The target is 1,4-alpha-glucan branching enzyme from Alphaproteobacteria.

Target sequence: MSDSMTTTSHTDIRQWAERHDAVPAKVEETGGEMGEGILRLDFGRDNEGLEQCSWDEWFAIFDENKLALLYQPDNDNSTFNKIVSR

Starting antibody Fv, numbered sequentially along each chain: VH: EVQLVESGGGLVQPGGSLRLSCAASGFRFSLFSMNWVRQAPGKGLEWVGEIFDKSQLGTTHYAESVKGRFTISRDDSKNSLYLQMNSLKTEDTAVYYCARGPPLGIVGNNEDLYKAPWGQGTTVTVSS VL: DIVMTQTPLSLSVTPGQPASISCKSSQSLLLGDVPPLLNWVLQKPGQSPQRLIYEASKLDSGVPDRFSGSGSGTDFTLKISRVEAEDVGVYYCMQETFGITFGQGTKLEIK

This is the structural model for those sequences.
């Protein structure tokens, strides 16, 4: 079983995401839908509902909303993650 | 309004195959992970598996009881989720539900994770 | 796989009296400062399941405040301060920290 961990460290999150070729993204505001969450790490790059943003903007929203990343940093083959409340 | 409608259930013999569908509407399907959950007659809920959205590379995960026999897929252009069931056993007899998983990046007052209505289910009966 | 164990499996309660349901996980659901991703789900007769409580203790919108959840680590509890007729059904705990796993369910009946 891979060990899941949580982190709020901007450095750890950015390094992990970039190691897995992910970009910071947020849900594109098209059509006005509510309740869908706002932040993503985008490993696929082609989801038309997502808008890439800067890490500065991503972490500002992340911290403002008191979020954390649940992930598996000791498993290099895992991109499993959830963005959860602190 | 969010809706999930399962279909494709039926009677099948042990060792057979069946494909279930889940039609989704009322939300941006491509942004959500999706789940299959089943309930055997007179028993509790059992998670079957999940498929992540495209930003998570459509990665799938399965309960040990179905791994290697069941395959989850999705077609975002059709807002549809599928469950391919092979090598069916009598213990796979159940009502099968699809359920929307949480969006990533929970923000503020978004308390609607898994609150979206589950479908009414589709019944699979595996018997000789 | 993580196992979720509920007690009791069946509960018969006089209207107006409290009810309490226990859920134990085979391993701790605590990871750092994140609340345990432990949910309580109700399946009323003839209906699909609905979530009542998330993150162990937070009520979903529209859920009466006579419902409460508590617990940490491996031990979690759902309480109903005063049971009403519409509360009948099967209650499941569900964890989502380590995959997704349901407890066996607790059937609540009115006597």
């Amino acid at each position: 079983m891979s060990d899941s961990m949580t982190t709020t460290s901007h450095t750890d999150i950015r390094q992990w995401a970039e190691r897995h070729d992910a970009v910071p993204a947020k849900v594109e505001e098209t059509g006005g839908e509510m309740g869908e969450g706002i932040l993503r790490l985008d490993f696929g790059r082609d989801n038309e509902g997502l808008e890439q943003c800067s890490w500065d903007e991503w972490f500002a929203i992340f911290d403002e909303n008191k979020l954390a990343l649940l992930y598996q940093p000791d498993n290099d083959n895992s991109t499993f993650n959830k963005i959860v409340s602190r | 309004e969010v809706q999930l409608v399962e279909s494709g259930g039926g009677l099948v013999q042990p060792g057979g195959s069946l494909r279930l569908s889940c039609a989704a509407s009322g939300f941006r399907f491509s942004l959500f992970s999706m789940n299959w959950v089943r309930q055997a007659p007179g028993k509790g809920l059992e998670w079957v598996g999940e498929i992540f959205d495209k930003s998570q590379l459509g990665t799938t995960h399965y309960a040990e009881s179905v791994k290697g026999r069941f395959t989850i897929s999705r077609d975002d252009s059709k807002n549809s989720l599928y469950l391919q069931m092979n090598s069916l056993k009598t213990e796979d007899t159940a009502v099968y539900y699809c359920a929307r998983g949480p969006p990533l990046g929970i923000v503020g007052n978004n308390e609607d994770l898994y609150k979206a209505p589950w479908g009414q289910g589709t019944t699979v009966t595996v018997s000789s | 796989d993580i196992v979720m164990t509920q007690t009791p499996l069946s509960l018969s309660v006089t209207p107006g009296q409290p009810a309490s349901i226990s859920c134990k996980s085979s391993q701790s659901l605590l990871l750092g400062d994140v609340p345990p991703l432990l949910n309580w789900v109700l399946q009323k007769p003839g209906q699909s399941p609905q979530r009542l409580i998330y993150e162990a203790s937070k009520l979903d919108s529209g859920v009466p405040d006579r419902f409460s959840g508590s617990g940490s680590g491996t031990d979690f509890t759902l309480k109903i301060s005063r049971v009403e007729a519409e509360d009948v059904g099967v209650y499941y705990c569900m964890q989502e920290t380590f995959g997704i796993t349901f407890g066996q369910g607790t059937k609540l009946e009115i006597k």

All structures and outcomes described here are computed predictions that have not been verified by measurement.

For heavy L31S, predicted affinity is flagged as down from the starting design. In CDR-H1, Leu31 rests against target Val27, Gly49 and Leu50. Serine keeps the backbone hydrogen bond to target Arg40 but gives up this nonpolar packing, which probably explains the loss. Leucine stays.

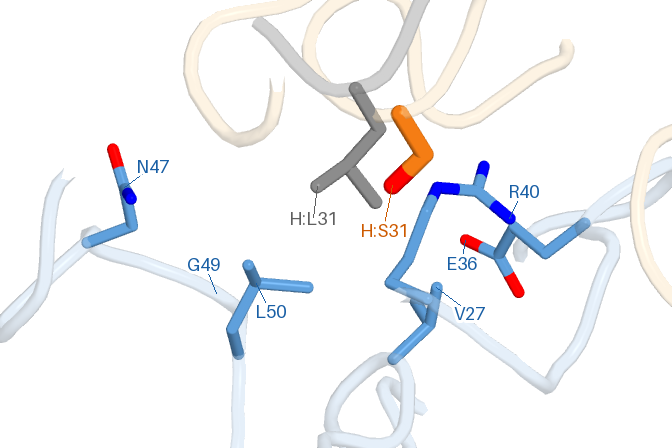
Heavy L31S near target Val27, Arg40 and Leu50, with the old side chain gray, the new one orange and target residues blue. In every panel, a dashed line is a polar contact in that particular model; only those that persist from model to model count as bonds in the text.

Heavy G105D, applied to the starting design, yields a looser predicted binder. Gly105 in CDR-H3 forms a backbone hydrogen bond with target Leu39, whereas aspartate makes no lasting contact. So close an approach between backbones may leave no room for a side chain, and glycine is retained.

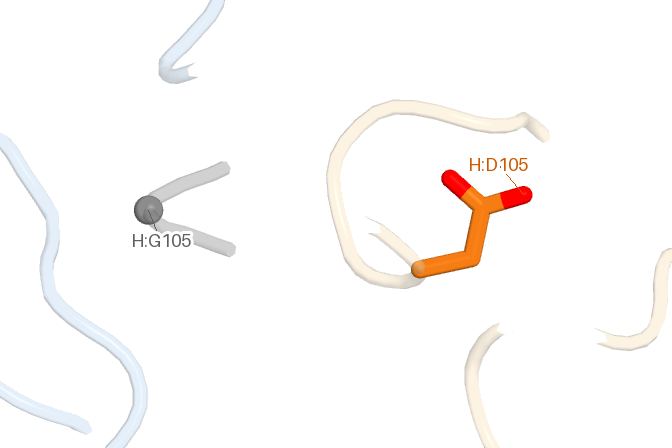
Heavy G105D, with the old binder laid onto the new pose.

Heavy F27W+L31I+F32I+L57F is expected to weaken the complex. Heavy positions 27 and 32 make no steady contact before or after. Heavy Ile31 trades target Gly49 and Leu50 for Ile38, and heavy Phe57 adds target Gly44, while heavy Ser55 loses its backbone bond to target Phe43. No single substitution can be blamed, and none is kept.

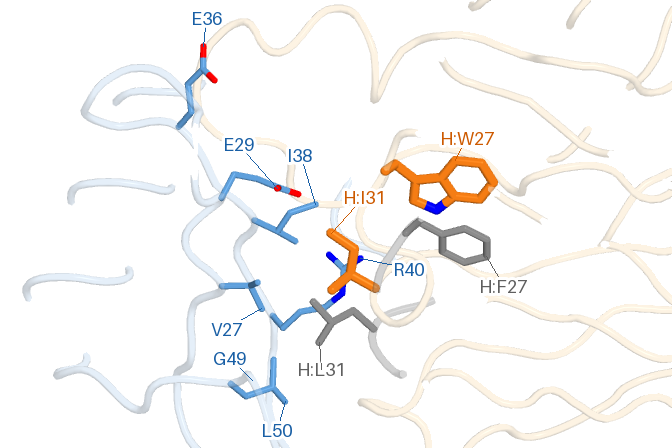
Heavy L31I and F27W, with target Val27, Ile38, Arg40 and Leu50.

What heavy V107I + light G99T produces is tighter predicted binding. In CDR-H3, Ile107 keeps valine's contact with target Asn65 and also reaches the helical Ile61. Light position 99 stays off the target, but neighboring light Phe98 now meets target Gln72 and Phe80. Either gain in packing could contribute, and the variant becomes the best design so far.

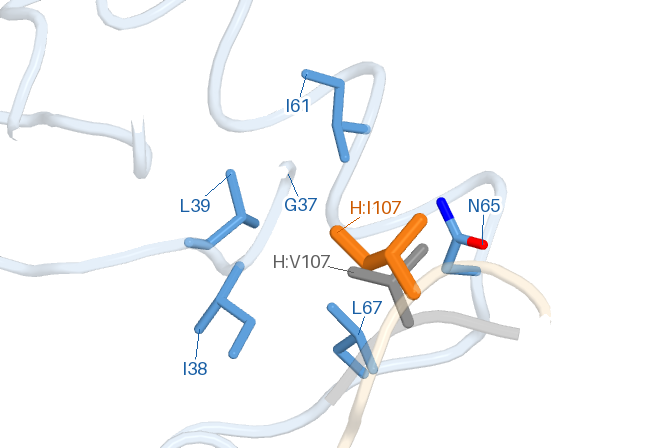
Heavy V107I beside target Leu39, Ile61 and Asn65.

Heavy L57V is predicted to leave the binder about as potent as the best design so far. Both side chains touch target Phe43 from CDR-H2, suggesting that a smaller hydrophobic residue suffices. The substitution is not carried forward.

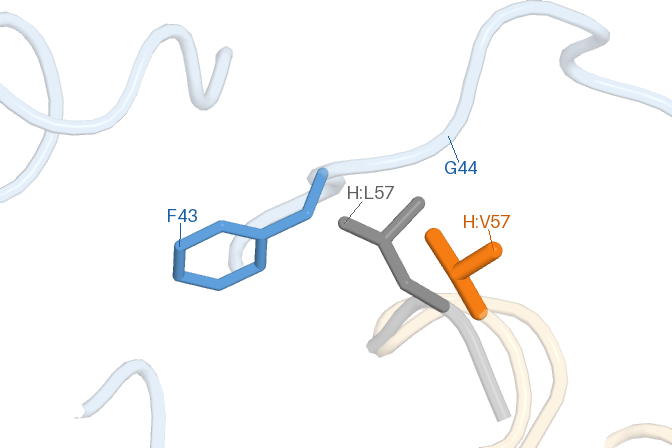
Heavy L57V beside target Phe43 and Gly44.

The call for light L31T is that computed binding is flat. Threonine preserves this CDR-L1 leucine's contacts with target Ser4, Thr6 and Leu70, adding packing against Met5 and another backbone bond with Thr6. These additions bring no evident benefit, so leucine remains.

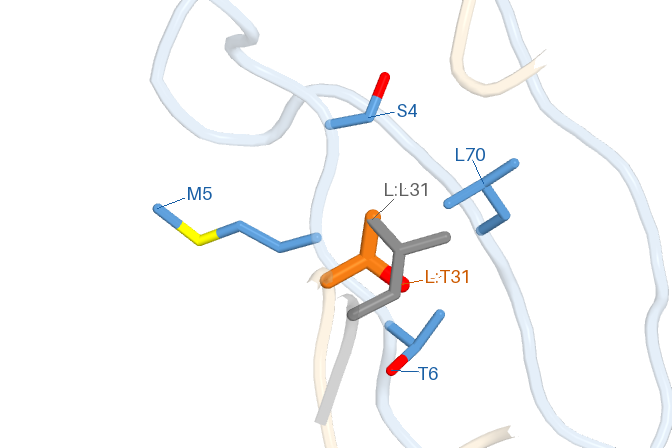
Light L31T with target Ser4, Met5, Thr6 and Leu70.

For light L37D+F98Y, predicted affinity is sharply down. Light Leu37 packs against target Val84, whereas aspartate only grazes Lys82. Light Tyr98 loses phenylalanine's contacts with target Gln72 and Phe80, and the salt bridge from light Glu96 to target Lys82 disappears. Losing two packing sites is a plausible cause, and the pair is discarded.

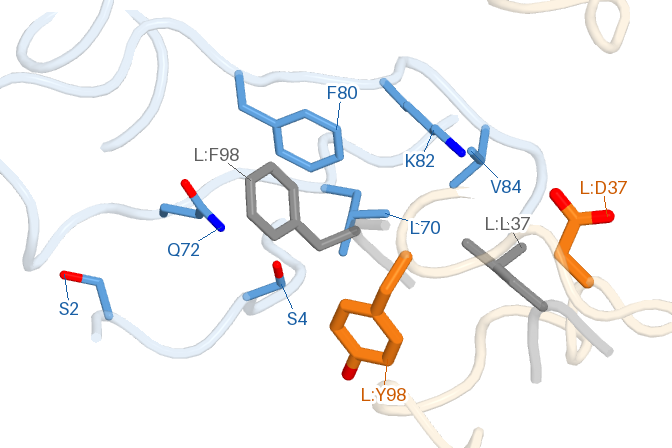
Light F98Y and L37D, with target Gln72, Phe80, Lys82 and Val84.

Heavy L104H+I107V + light T97I+T99G yields a binder modelled as equivalent to the best design so far. Heavy Leu104 merely brushes target Ile83, while histidine hydrogen bonds to its backbone and engages target Arg40 and Lys82. Heavy Val107 still reaches target Ile61, so that contact does not require isoleucine. Light Ile97 loses threonine's backbone bond to target Ser4, and light Gly99 makes no contact. Gains and losses may cancel, and the set is dropped.

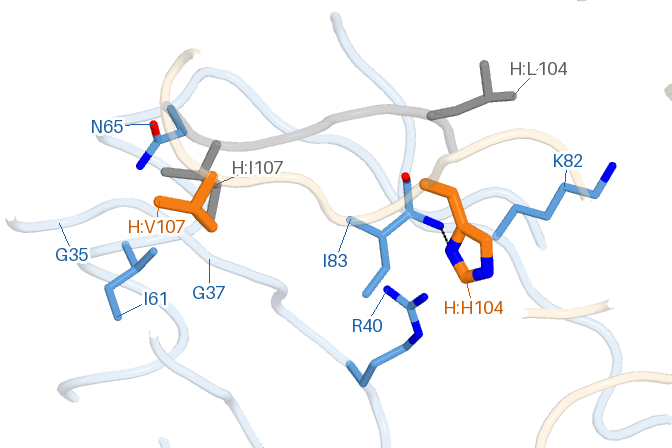
Heavy I107V and L104H, with target Arg40, Ile61, Asn65 and Ile83.

Heavy S55V+L104F + light V34Y+F98I is expected to weaken the complex greatly. Beforehand, heavy Ser55 and Leu104 touch target Asp42, Phe43 and Ile83 between them, while light Val34 and Phe98 cover target Thr6, Val84, Gln72 and Phe80. The variant cannot be placed reliably on the target, so its contacts offer no explanation. It is set aside.

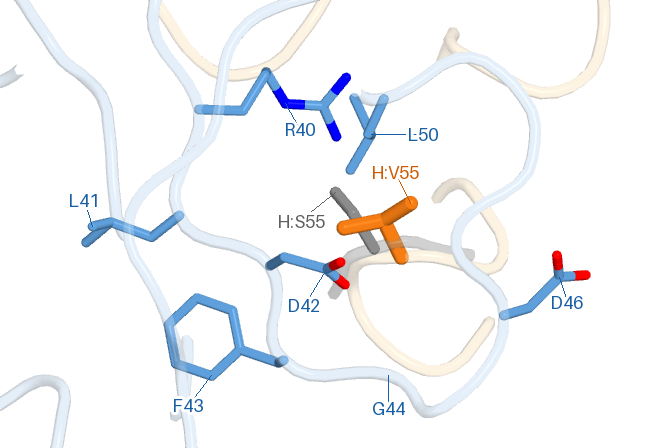
Heavy S55V with target Arg40, Asp42 and Phe43.

What heavy S55R + light P35L produces is essentially unaltered predicted binding. In CDR-H2, Arg55 keeps serine's contacts and adds salt bridges to target Asp46 and Glu51. In CDR-L1, Leu35 extends proline's contact with target Arg86 to Ser85. The cost of removing water from the charges, or heavy Gln56 losing its hydrogen bond to target Asn81, may offset these gains. Neither substitution is kept.

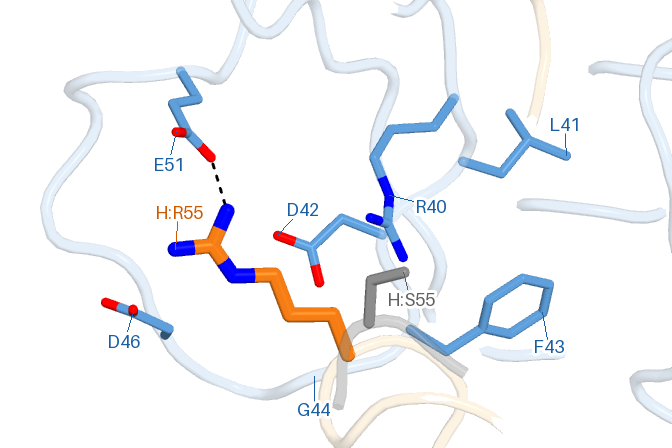
Heavy S55R near target Asp42, Phe43, Asp46 and Glu51.

Light T97Y is predicted to leave the binder about equally potent. This CDR-L3 position exchanges a backbone bond to target Ser4 for packing against Met1 and Leu70. Light Leu31 meanwhile loses target Leu70, so the ring may mostly redistribute contacts. Threonine stays.

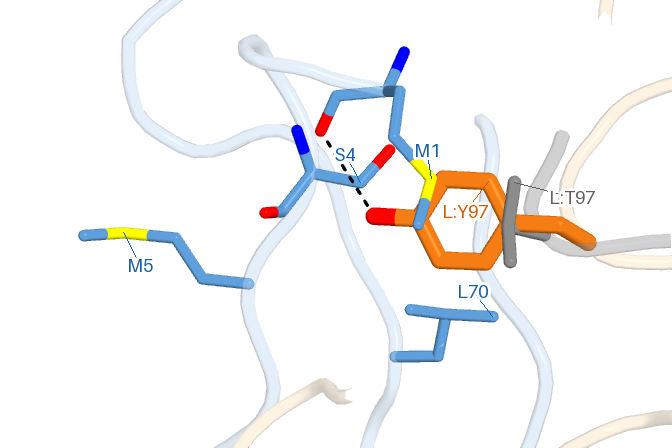
Light T97Y with target Met1, Ser4 and Leu70.

The call for light L37W is that computed binding is down. Tryptophan keeps leucine's contact with target Val84 and also lies against Lys82, which loses its salt bridge to light Glu96. That bridge also vanishes in neutral variants, so the ring's bulk may matter more. Leucine is retained.

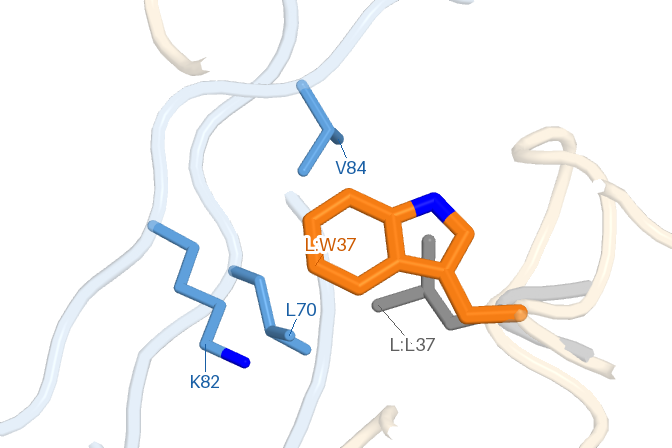
Light L37W beside target Leu70, Lys82 and Val84.

For light L37D alone, predicted affinity falls steeply. Aspartate abandons target Val84 and replaces light Glu96 as the salt bridge partner of target Lys82, while light Leu31 loses its bond to target Thr6. A large loss therefore needs no help from light F98Y. Together with the tryptophan result, this suggests that the site prefers a medium-sized hydrophobic residue, and leucine stays.

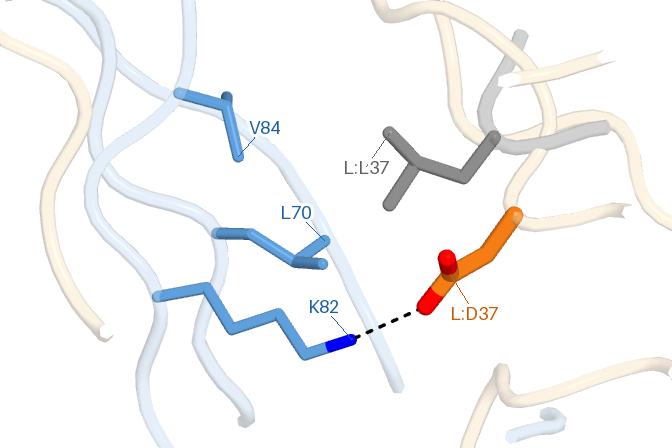
Light L37D beside target Leu70, Lys82 and Val84.

Heavy F52I+D53F+S55R+L57H yields a far looser predicted binder. In the unchanged CDR-H2, Phe52 meets target Phe80, heavy Asp53 pairs with target Arg40, and heavy Ser55 and Leu57 hold target Phe43. No dependable binding geometry emerges for the variant, so the loss cannot be traced to one contact. All four substitutions are dropped.

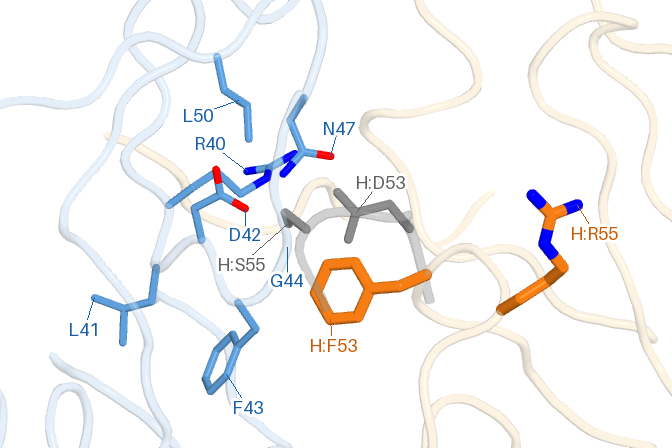
Heavy S55R and D53F, laid onto the earlier design's pose, near target Arg40, Asp42 and Phe43.

Heavy L104D is expected to strengthen the complex. Where this CDR-H3 leucine only skims target Ile83, aspartate hydrogen bonds to the Ile83 backbone, packs against target Arg40 and Lys82, and bonds to Arg40 through its own backbone. A short acidic side chain plausibly suits these two basic neighbors. The variant becomes the best design so far.

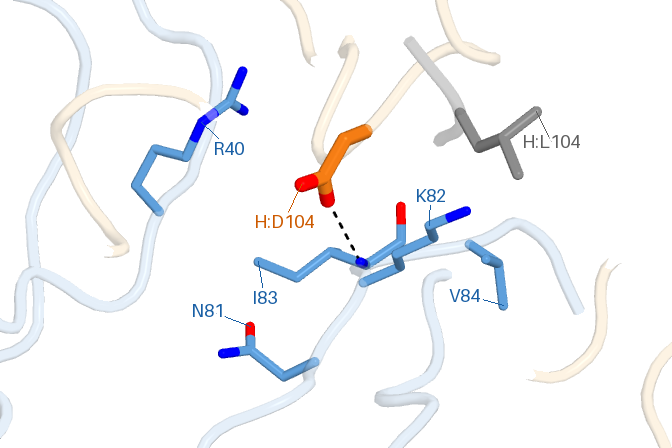
Heavy L104D among target Arg40, Lys82 and Ile83.

What heavy P103M produces is much the same modelled binding. Pro103 in CDR-H3 scarcely reaches target Ile83, whereas methionine packs against Ile38. Target Arg40 switches its salt bridge from heavy Asp53 to heavy Asp104, possibly an even exchange. The substitution is not adopted.

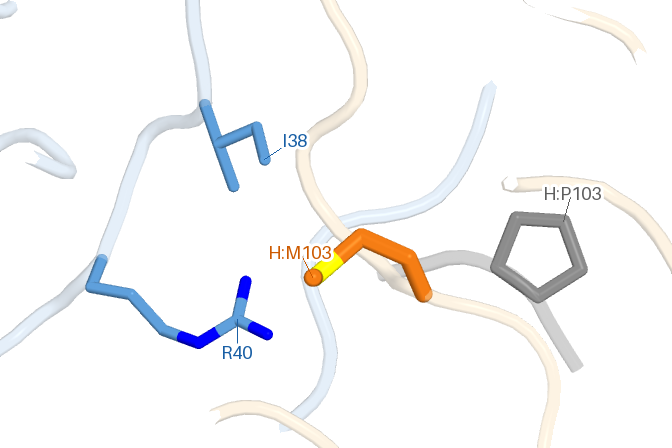
Heavy P103M with target Ile38 and Arg40.

Heavy G101S+P103A + light T97I+I100V is predicted to render the binder more potent than the best design so far. Heavy Ala103 settles against target Ile38, and heavy Gly108 gains a backbone bond to target Asn65. Light Ile97 trades the bond to target Ser4 for glancing contacts, while heavy position 101 and light position 100 remain off the target. Methionine also reaches target Ile38 without benefit, so that contact alone is an unlikely explanation. Loop shape may contribute, and all four substitutions are kept as a group.

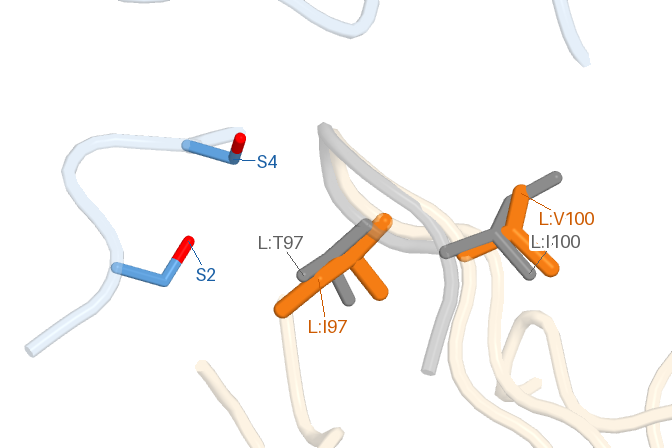
Light T97I and I100V, with target Ser2 and Ser4.

This last variant is the best overall and is predicted to bind far better than the starting design. It carries heavy G101S+P103A+L104D+V107I and light T97I+G99T+I100V.

Final sequence: VH: EVQLVESGGGLVQPGGSLRLSCAASGFRFSLFSMNWVRQAPGKGLEWVGEIFDKSQLGTTHYAESVKGRFTISRDDSKNSLYLQMNSLKTEDTAVYYCARSPADGIIGNNEDLYKAPWGQGTTVTVSS VL: DIVMTQTPLSLSVTPGQPASISCKSSQSLLLGDVPPLLNWVLQKPGQSPQRLIYEASKLDSGVPDRFSGSGSGTDFTLKISRVEAEDVGVYYCMQEIFTVTFGQGTKLEIK

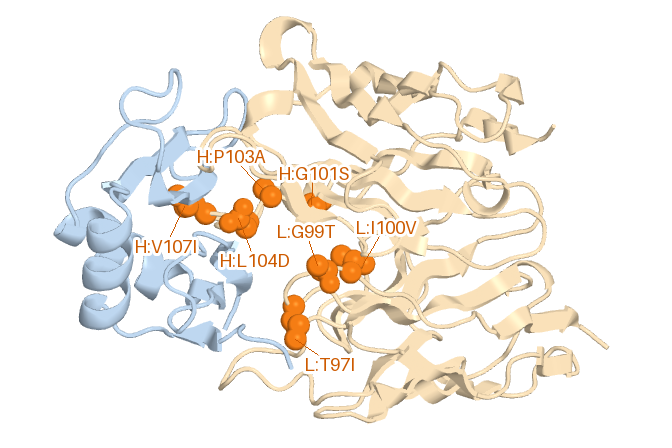
The whole final complex, with the target pale blue, the binder pale orange and side chains that differ from the start as orange spheres.

Against this target, the predictions favor a CDR-H3 that hydrogen bonds to the strands containing target Leu39 and Ile83. They favor aspartate at heavy 104 beside target Arg40 and Lys82, glycine at heavy 105, and a branched hydrophobic residue at heavy 107 facing target Ile61. Around this core, they support leucine at heavy 31 against target Val27 and at light 37 against target Val84. Heavy Phe52 and light Phe98 on target Phe80, and heavy Asp53 on target Arg40, also appear worth preserving, although none is tested alone.

The predictions disfavor serine at heavy 31, aspartate at heavy 105, and an acidic or bulky residue at light 37, and they suggest caution in replacing several CDR-H2 contacts at once. Extra contacts at heavy 55 or light 31, 35 and 97 bring no evident gain in predicted binding.